# Antibody variants against an anti-sigma factor antagonist

An arginine juts from a helix at the binding site of this target, an anti-sigma factor antagonist from Micromonosporaceae. The rest of the mostly helical site mixes charged and hydrophobic side chains.

Target sequence: MQVSVIGNPDDTVVVTVRGDLDDGSDTVLGTTLEQVLDRPAPRVVVDVSGIGFCDSTGLRSFVAGHERARDAGGWLRLAAPGDQLSGLLRVAGLDEVLDVRPSVADALATGTDL

Starting antibody Fv: VH: QVQLQESGPGLVKPSETLSLTCTVSGFSIRDYRWHWVRQAPGKGLEWLGVISGSGNTKYNTPFTSRLTISVDTSKNQFSLKLSSVTAADTAVYYCARSFLLVLDHWGQGTLVTVSS VL: EIVLTQSPDFQSVTPKEKVTITCRASQSVVFFLHWYQQKPDQSPKLLIKHADELHSGIPSRFSGSGSGTDFTLTINSLEAEDAATYYCQQSFRMLFTFGQGTKLEIK

Predicted starting complex, target first:
Amino acid sequence: MQVSVIGNPDDTVVVTVRGDLDDGSDTVLGTTLEQVLDRPAPRVVVDVSGIGFCDSTGLRSFVAGHERARDAGGWLRLAAPGDQLSGLLRVAGLDEVLDVRPSVADALATGTDL
Amino acid sequence: QVQLQESGPGLVKPSETLSLTCTVSGFSIRDYRWHWVRQAPGKGLEWLGVISGSGNTKYNTPFTSRLTISVDTSKNQFSLKLSSVTAADTAVYYCARSFLLVLDHWGQGTLVTVSS
Amino acid sequence: EIVLTQSPDFQSVTPKEKVTITCRASQSVVFFLHWYQQKPDQSPKLLIKHADELHSGIPSRFSGSGSGTDFTLTINSLEAEDAATYYCQQSFRMLFTFGQGTKLEIK
Repeated sequence: MQVSVIGNPDDTVVVTVRGDLDDGSDTVLGTTLEQVLDRPAPRVVVDVSGIGFCDSTGLRSFVAGHERARDAGGWLRLAAPGDQLSGLLRVAGLDEVLDVRPSVADALATGTDL
Repeated sequence: QVQLQESGPGLVKPSETLSLTCTVSGFSIRDYRWHWVRQAPGKGLEWLGVISGSGNTKYNTPFTSRLTISVDTSKNQFSLKLSSVTAADTAVYYCARSFLLVLDHWGQGTLVTVSS
Repeated sequence: EIVLTQSPDFQSVTPKEKVTITCRASQSVVFFLHWYQQKPDQSPKLLIKHADELHSGIPSRFSGSGSGTDFTLTINSLEAEDAATYYCQQSFRMLFTFGQGTKLEIK
């Protein structure tokens, strides 16, 4: 599982995740999100287009990230979930609770609404 | 600071409709999900249903035929109608807000008694 | 429907003792299990969210643990003000249910 971070000129951060989110790999995502969200009014897009498998600890990382971003006065958006992850979010009841966007471009283009 | 306040009649006759309104201040009703929960005297908490700011609802199964939850975004309010009430519907009714599937703010509750 | 069963129903406790309350779900709720405190004639108050996250403003003597079907609320040095009824609540699939409650009284 690979995680990469790209900063944009407008202070928006894109975190790209590729591979499977299971017991061993969820710590890397969680640590990365903690670091990029540790600032005032963070604006984070998590590109989840490369995620194959995601377990409950992966879902916890997304929920925790959303809450931390909101508490800091910013936001976290999940971009481009595949069919399996989209289904998992729906089964958990998270699909309308988290800020999910169909693409990275959409997540960046809809502005910085809080 | 967020405040939720229930209002409505405290006494309802059997077979009639129980109607309550929750007034929300401090946040826009559009940004969260809004719940009704009740508690019969001396009993536990019972979830009734939820509405989003866009009007999408989900009801607890026993209530699907009798319960309507609605939202009025212009007044920052949401409401409850429970039809065909009996004495079993006597309870304290709470409105509540959820964020990330957690009920983080609650109204003070209002007692509704169903009696002839 | 997901049924939540709390244990014990009632407990009389001495101040400064450690108190443990359990909640068992009839099927997995993953981590979507939350704990509330309710004092007489008051609204419920959120204590623990998502199994183990302490809500803002709640004293650190409260903690939560568990996942799946088995969850625990712990009070690590009970204070007199903790006399209340405690409820677990699950939110899996946006179909909320509560446990039957656990009443704590102070000796």

All structures and outcomes here are computed predictions, not measurements. H: and L: mark the antibody's heavy and light chains, and target residues have no prefix. Numbering runs sequentially along each chain. Every variant is made from, and compared with, the best design so far, called the template.

## 1. L:Arg93 to Ser

L:Arg93, in CDR-L3, rests against the target's Val91. With Ser here, is predicted binding up, down or flat?

Down, so the template stands. The variant cannot be placed confidently on the target, which leaves it unclear whether losing Arg or introducing Ser is responsible.

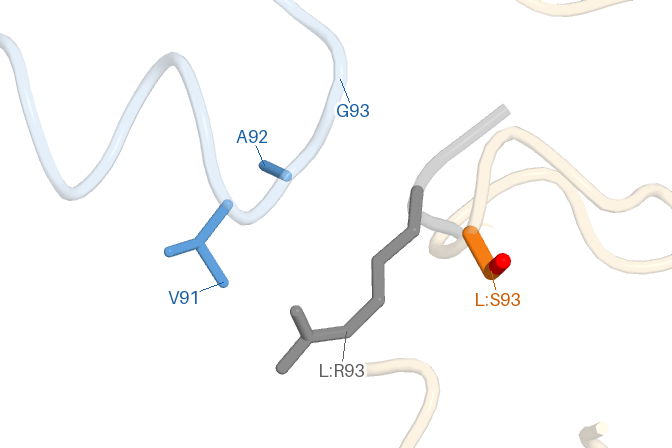
L:Arg93 to Ser, overlaid on the template's pose, with the old side chain gray, the new one orange, and target residues Val91, Ala92 and Gly93 blue. The close-ups each come from a single predicted structure, whose polar contacts are dashed; the text follows the consensus of the predictions, so the two can differ.

## 2. L:Met94 to Trp

L:Met94, also in CDR-L3, only grazes the target's Gly93 and Val97. Is Trp predicted to be beneficial, detrimental or neutral?

Detrimental, and Met stays. No reliable binding geometry emerges. A rigid indole may be too bulky for a space that accepts flexible Met.

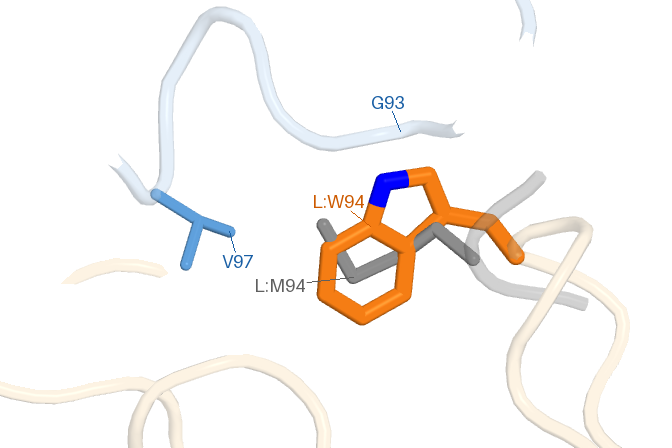
L:Met94 to Trp, overlaid on the template's pose near Gly93 and Val97.

## 3. H:Phe99 to Met

H:Phe99, in CDR-H3, lies against His66 and Arg70. What is the likely effect of Met?

A predicted loss in binding, so Phe is kept. The variant's contacts are uncertain, but this template may depend on a flat ring to steady it against those helical side chains.

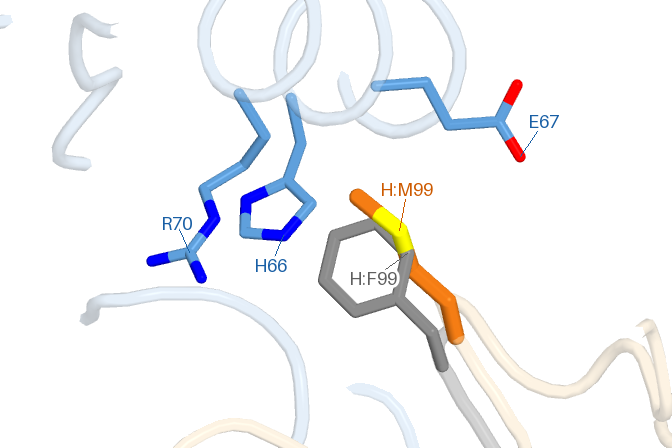
H:Phe99 to Met beside His66, Glu67 and Arg70.

## 4. H:Phe99 to Gln and L:Val30 to Tyr

H:Phe99 meets His66 and Arg70, while L:Val30, in CDR-L1, touches Ser56. Is modelled binding gained or reduced with Gln and Tyr in their respective places?

Reduced, and neither mutation is kept. There is no trustworthy pose to inspect. One mutation replaces a ring with a polar amide and the other adds bulk, but this variant cannot separate their effects.

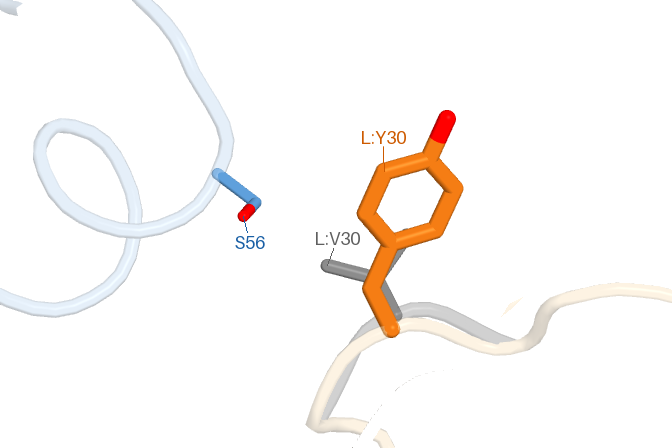
L:Val30 to Tyr, overlaid on the template's pose near Ser56.

## 5. H:Phe99 to Gln

Now the only mutation is Gln in place of the H:Phe99 ring that contacts His66 and Arg70. Does predicted binding go up, go down or stay flat?

It goes down, and the template is unchanged. Placement is again uncertain, though lost nonpolar packing is a plausible cause. Gln alone is enough to do harm, so the effect of L:Val30 to Tyr remains unknown.

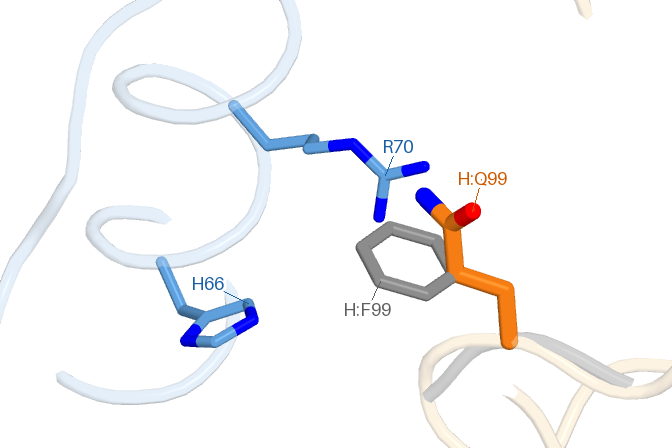
H:Phe99 to Gln, overlaid on the template's pose near His66 and Arg70.

## 6. H:Leu101 to Phe

H:Leu101, in CDR-H3, nestles against hydrophobic Leu94 and Val97. Which word fits the prediction for Phe: beneficial, detrimental or neutral?

Detrimental, so Leu remains. The model settles on no dependable arrangement. Since both side chains are hydrophobic, the size or shape of the phenyl ring is the likelier problem.

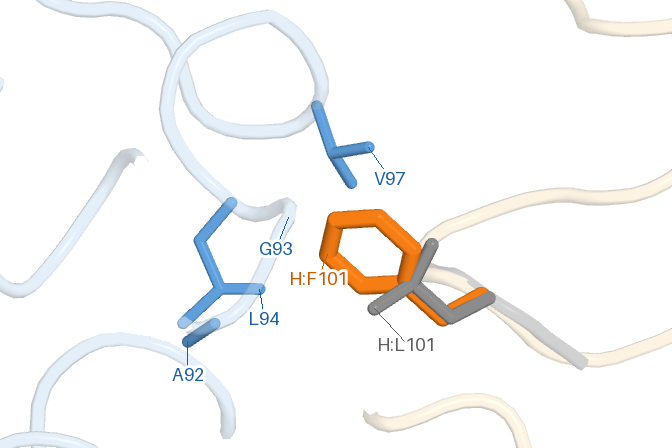
H:Leu101 to Phe, overlaid on the template's pose near Ala92, Gly93, Leu94 and Val97.

## 7. L:Phe31 to Tyr

L:Phe31, in CDR-L1, presses against Leu59 and Arg60. What is Tyr likely to do?

It is predicted to weaken binding and is dropped. Its contacts cannot be assigned with confidence. Tyr adds only a hydroxyl, which might crowd the helix or be buried without a hydrogen-bond partner.

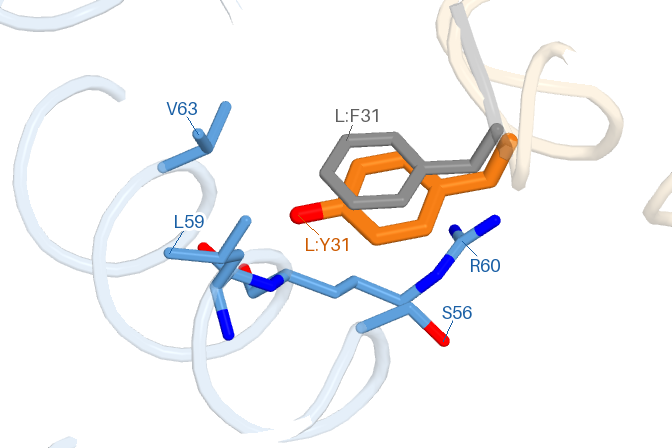
L:Phe31 to Tyr, overlaid on the template's pose near Ser56, Leu59, Arg60 and Val63.

## 8. H:Tyr32 to Asp

H:Tyr32, in CDR-H1, leans on Arg70 and hydrogen-bonds to it. Is computed binding gained or reduced with Asp?

Gained, and this variant becomes the template. H:Asp32 forms a salt bridge with Arg70, and H:Phe27 now packs against the same arginine. A negative carboxylate probably complements the positive guanidinium group better than a neutral hydroxyl does.

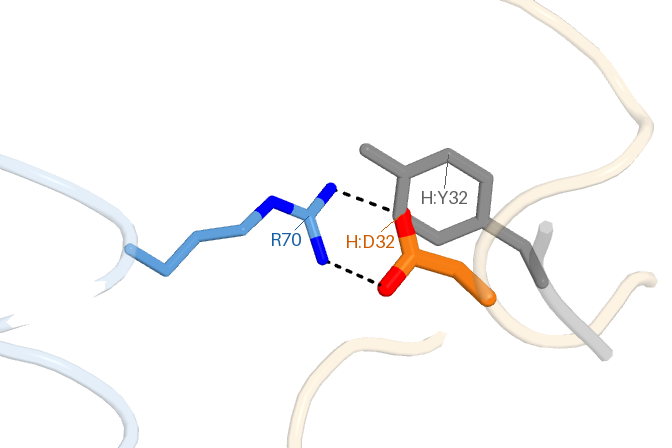
H:Tyr32 to Asp beside Arg70.

## 9. H:Arg33 to His and L:Phe92 to Leu

H:Arg33, in CDR-H1, hydrogen-bonds to the backbone of Glu96, and L:Phe92, in CDR-L3, covers Val91 and Ala92. With His and Leu respectively, is predicted binding up, down or flat?

Up, and both mutations are carried forward. H:His33 rests on Glu96, while L:Leu92 keeps the Ala92 contact. Elsewhere, H:Lys58 gains a salt bridge with Glu96, H:Leu101 reaches Gly93, and L:Arg93 forms a backbone-to-backbone hydrogen bond with Val91. Smaller side chains may let the loops settle closer, but neither mutation can be credited alone.

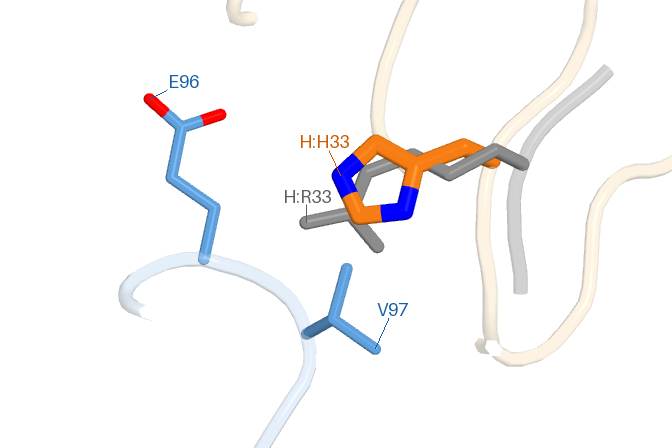
H:Arg33 to His beside Glu96 and Val97.

## 10. L:Arg93 to Gly

L:Arg93 now both touches Val91 and bonds to it backbone to backbone. Would you expect Gly to be beneficial, detrimental or neutral?

Beneficial, with a large predicted gain, and Gly joins the template. The backbone of L:Gly93 hydrogen-bonds to those of both Val91 and Ala92. Glycine can adopt conformations that other residues resist, which may permit this pairing. That could explain why Ser, also small, fares worse, although it is tried on a different template.

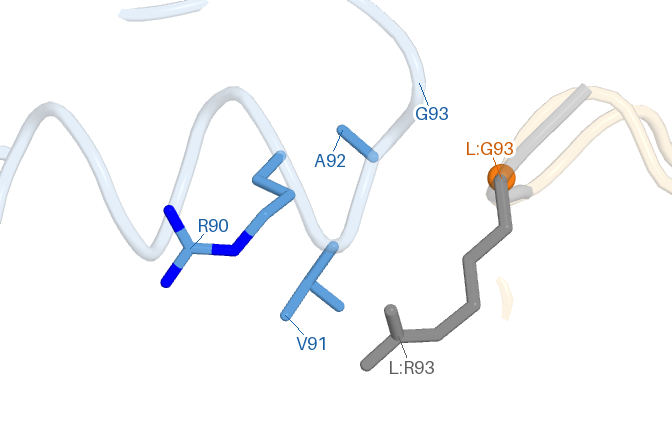
L:Arg93 to Gly beside the target's Arg90, Val91, Ala92 and Gly93.

## 11. L:Val30 to Met

L:Val30 sits against Ser56. What is the likely effect of Met here?

A predicted gain in binding, so the template takes Met. L:Met30 still contacts Ser56, and no new partner explains the improvement. A longer, unbranched side chain may simply fit the surface better.

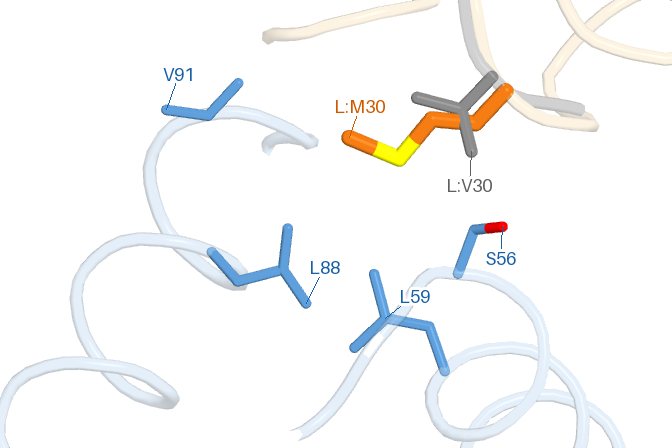
L:Val30 to Met with Ser56, Leu59, Leu88 and Val91.

## 12. L:His50 to Tyr

L:His50, in CDR-L2, hydrogen-bonds to Arg60 through its own backbone. Is modelled binding gained or reduced with Tyr?

Neither; it is about the same, and His stays. L:Tyr50 preserves the bond and adds packing against Val63, apparently to little effect. A bond made by the backbone probably depends little on which ring is attached.

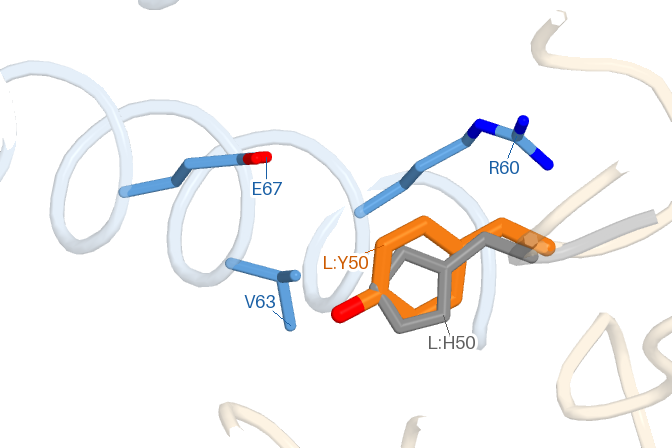
L:His50 to Tyr with Arg60, Val63 and Glu67.

## 13. H:Leu101 to His

In the current template, H:Leu101 contacts Leu94 and Val97. Is predicted binding up, down or flat with His?

Flat, so Leu is retained. H:His101 keeps both contacts, touches Gly93 and hydrogen-bonds to that residue's backbone. The bond may offset the cost of burying a polar ring, and His may fit more easily than the larger Phe tried on the starting design.

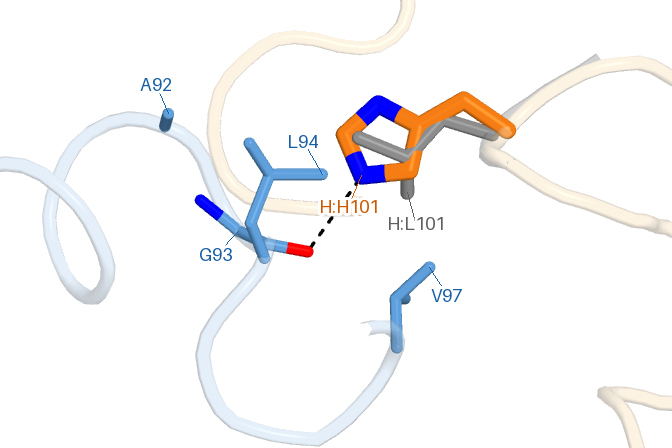
H:Leu101 to His with Ala92, Gly93, Leu94 and Val97.

## 14. H:Phe99 to Met

H:Phe99 now spans His66, Glu67 and Arg70. On this template, is Met predicted to be beneficial, detrimental or neutral?

Neutral, and Phe stays. H:Met99 retains only the Arg70 contact. The same mutation harms the starting design, so interactions acquired since then may make the ring less necessary.

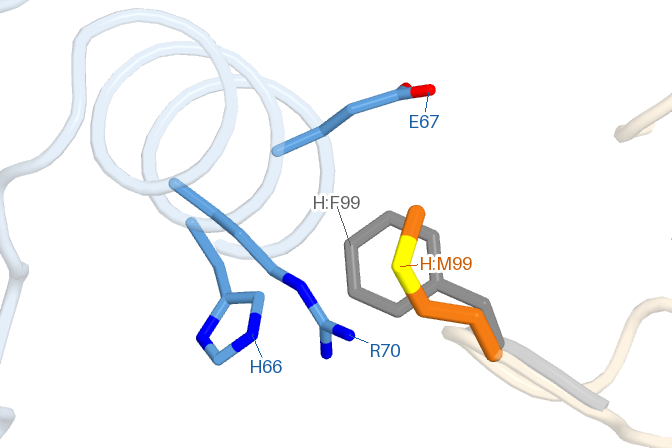
H:Phe99 to Met beside His66, Glu67 and Arg70.

## 15. H:His33 to Glu

H:His33 lies against Glu96. What is Glu likely to do in its place?

No real change in binding is predicted, and His is kept. H:Glu33 merely brushes Glu96 and Val97, perhaps held off by like charge. H:Asn56 gains a hydrogen bond to Glu96 while H:Leu101 loses its Val97 contact, and these shifts may cancel.

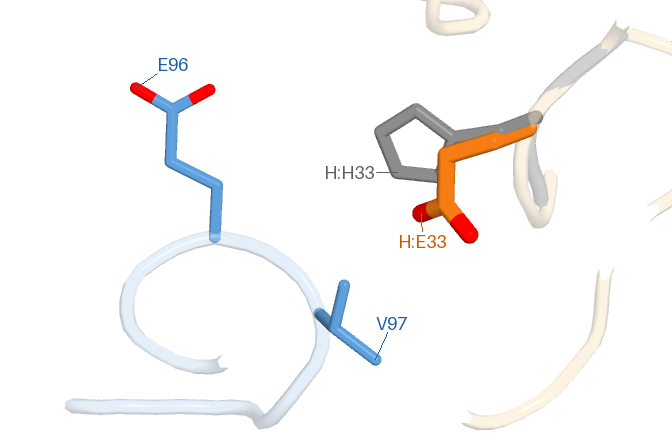
H:His33 to Glu beside Glu96 and Val97.

## The best design and what the target wants

Variant 11 is the best overall, with a confidently modelled interface and far better predicted binding than the start. It carries H:Tyr32 to Asp, H:Arg33 to His, L:Val30 to Met, L:Phe92 to Leu and L:Arg93 to Gly.

Its sequence: VH: QVQLQESGPGLVKPSETLSLTCTVSGFSIRDDHWHWVRQAPGKGLEWLGVISGSGNTKYNTPFTSRLTISVDTSKNQFSLKLSSVTAADTAVYYCARSFLLVLDHWGQGTLVTVSS VL: EIVLTQSPDFQSVTPKEKVTITCRASQSVMFFLHWYQQKPDQSPKLLIKHADELHSGIPSRFSGSGSGTDFTLTINSLEAEDAATYYCQQSLGMLFTFGQGTKLEIK

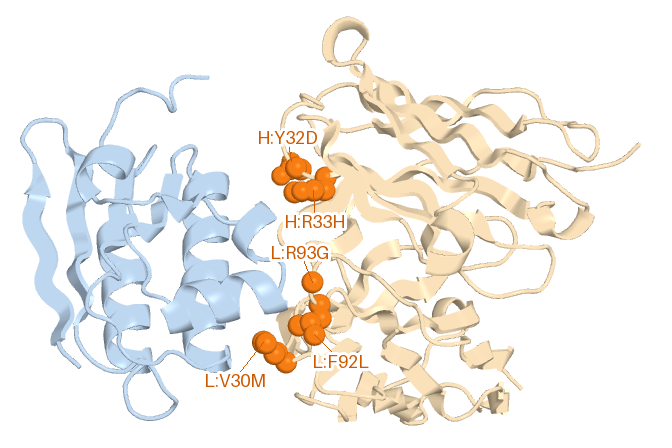
The whole final complex, with the target pale blue, the binder pale orange and the side chains that differ from the start as orange spheres.

The predictions favor a hydrophobic center flanked by paired charges. H:Phe99 and H:Leu100 cover the helix from Val63 to Arg70, H:Leu101 and L:Phe32 share the patch formed by Ala92, Leu94 and Val97, and L:Met30 and L:Phe31 lie along the stretch from Ser56 to Arg60. Around them, salt bridges join H:Asp32 to Arg70, H:Lys58 to Glu96, L:Lys49 to Glu67 and L:Asp52 to Arg60, though only the first is tested by direct mutation.

The largest predicted gain comes from L:Gly93, whose backbone pairs with Val91 and Ala92. The predictions also favor an acidic side chain facing Arg70, flexible Met beside Ser56, and H:His33 together with L:Leu92. Extra contacts alone, as with L:Tyr50 or H:His101, bring no clear benefit.

On the starting design, the predictions disfavor the bulkier L:Tyr31, L:Trp94 and H:Phe101, as well as L:Ser93 and H:Gln99. They leave Phe as the safer choice at H:99, since Met is tolerated there only on the improved template.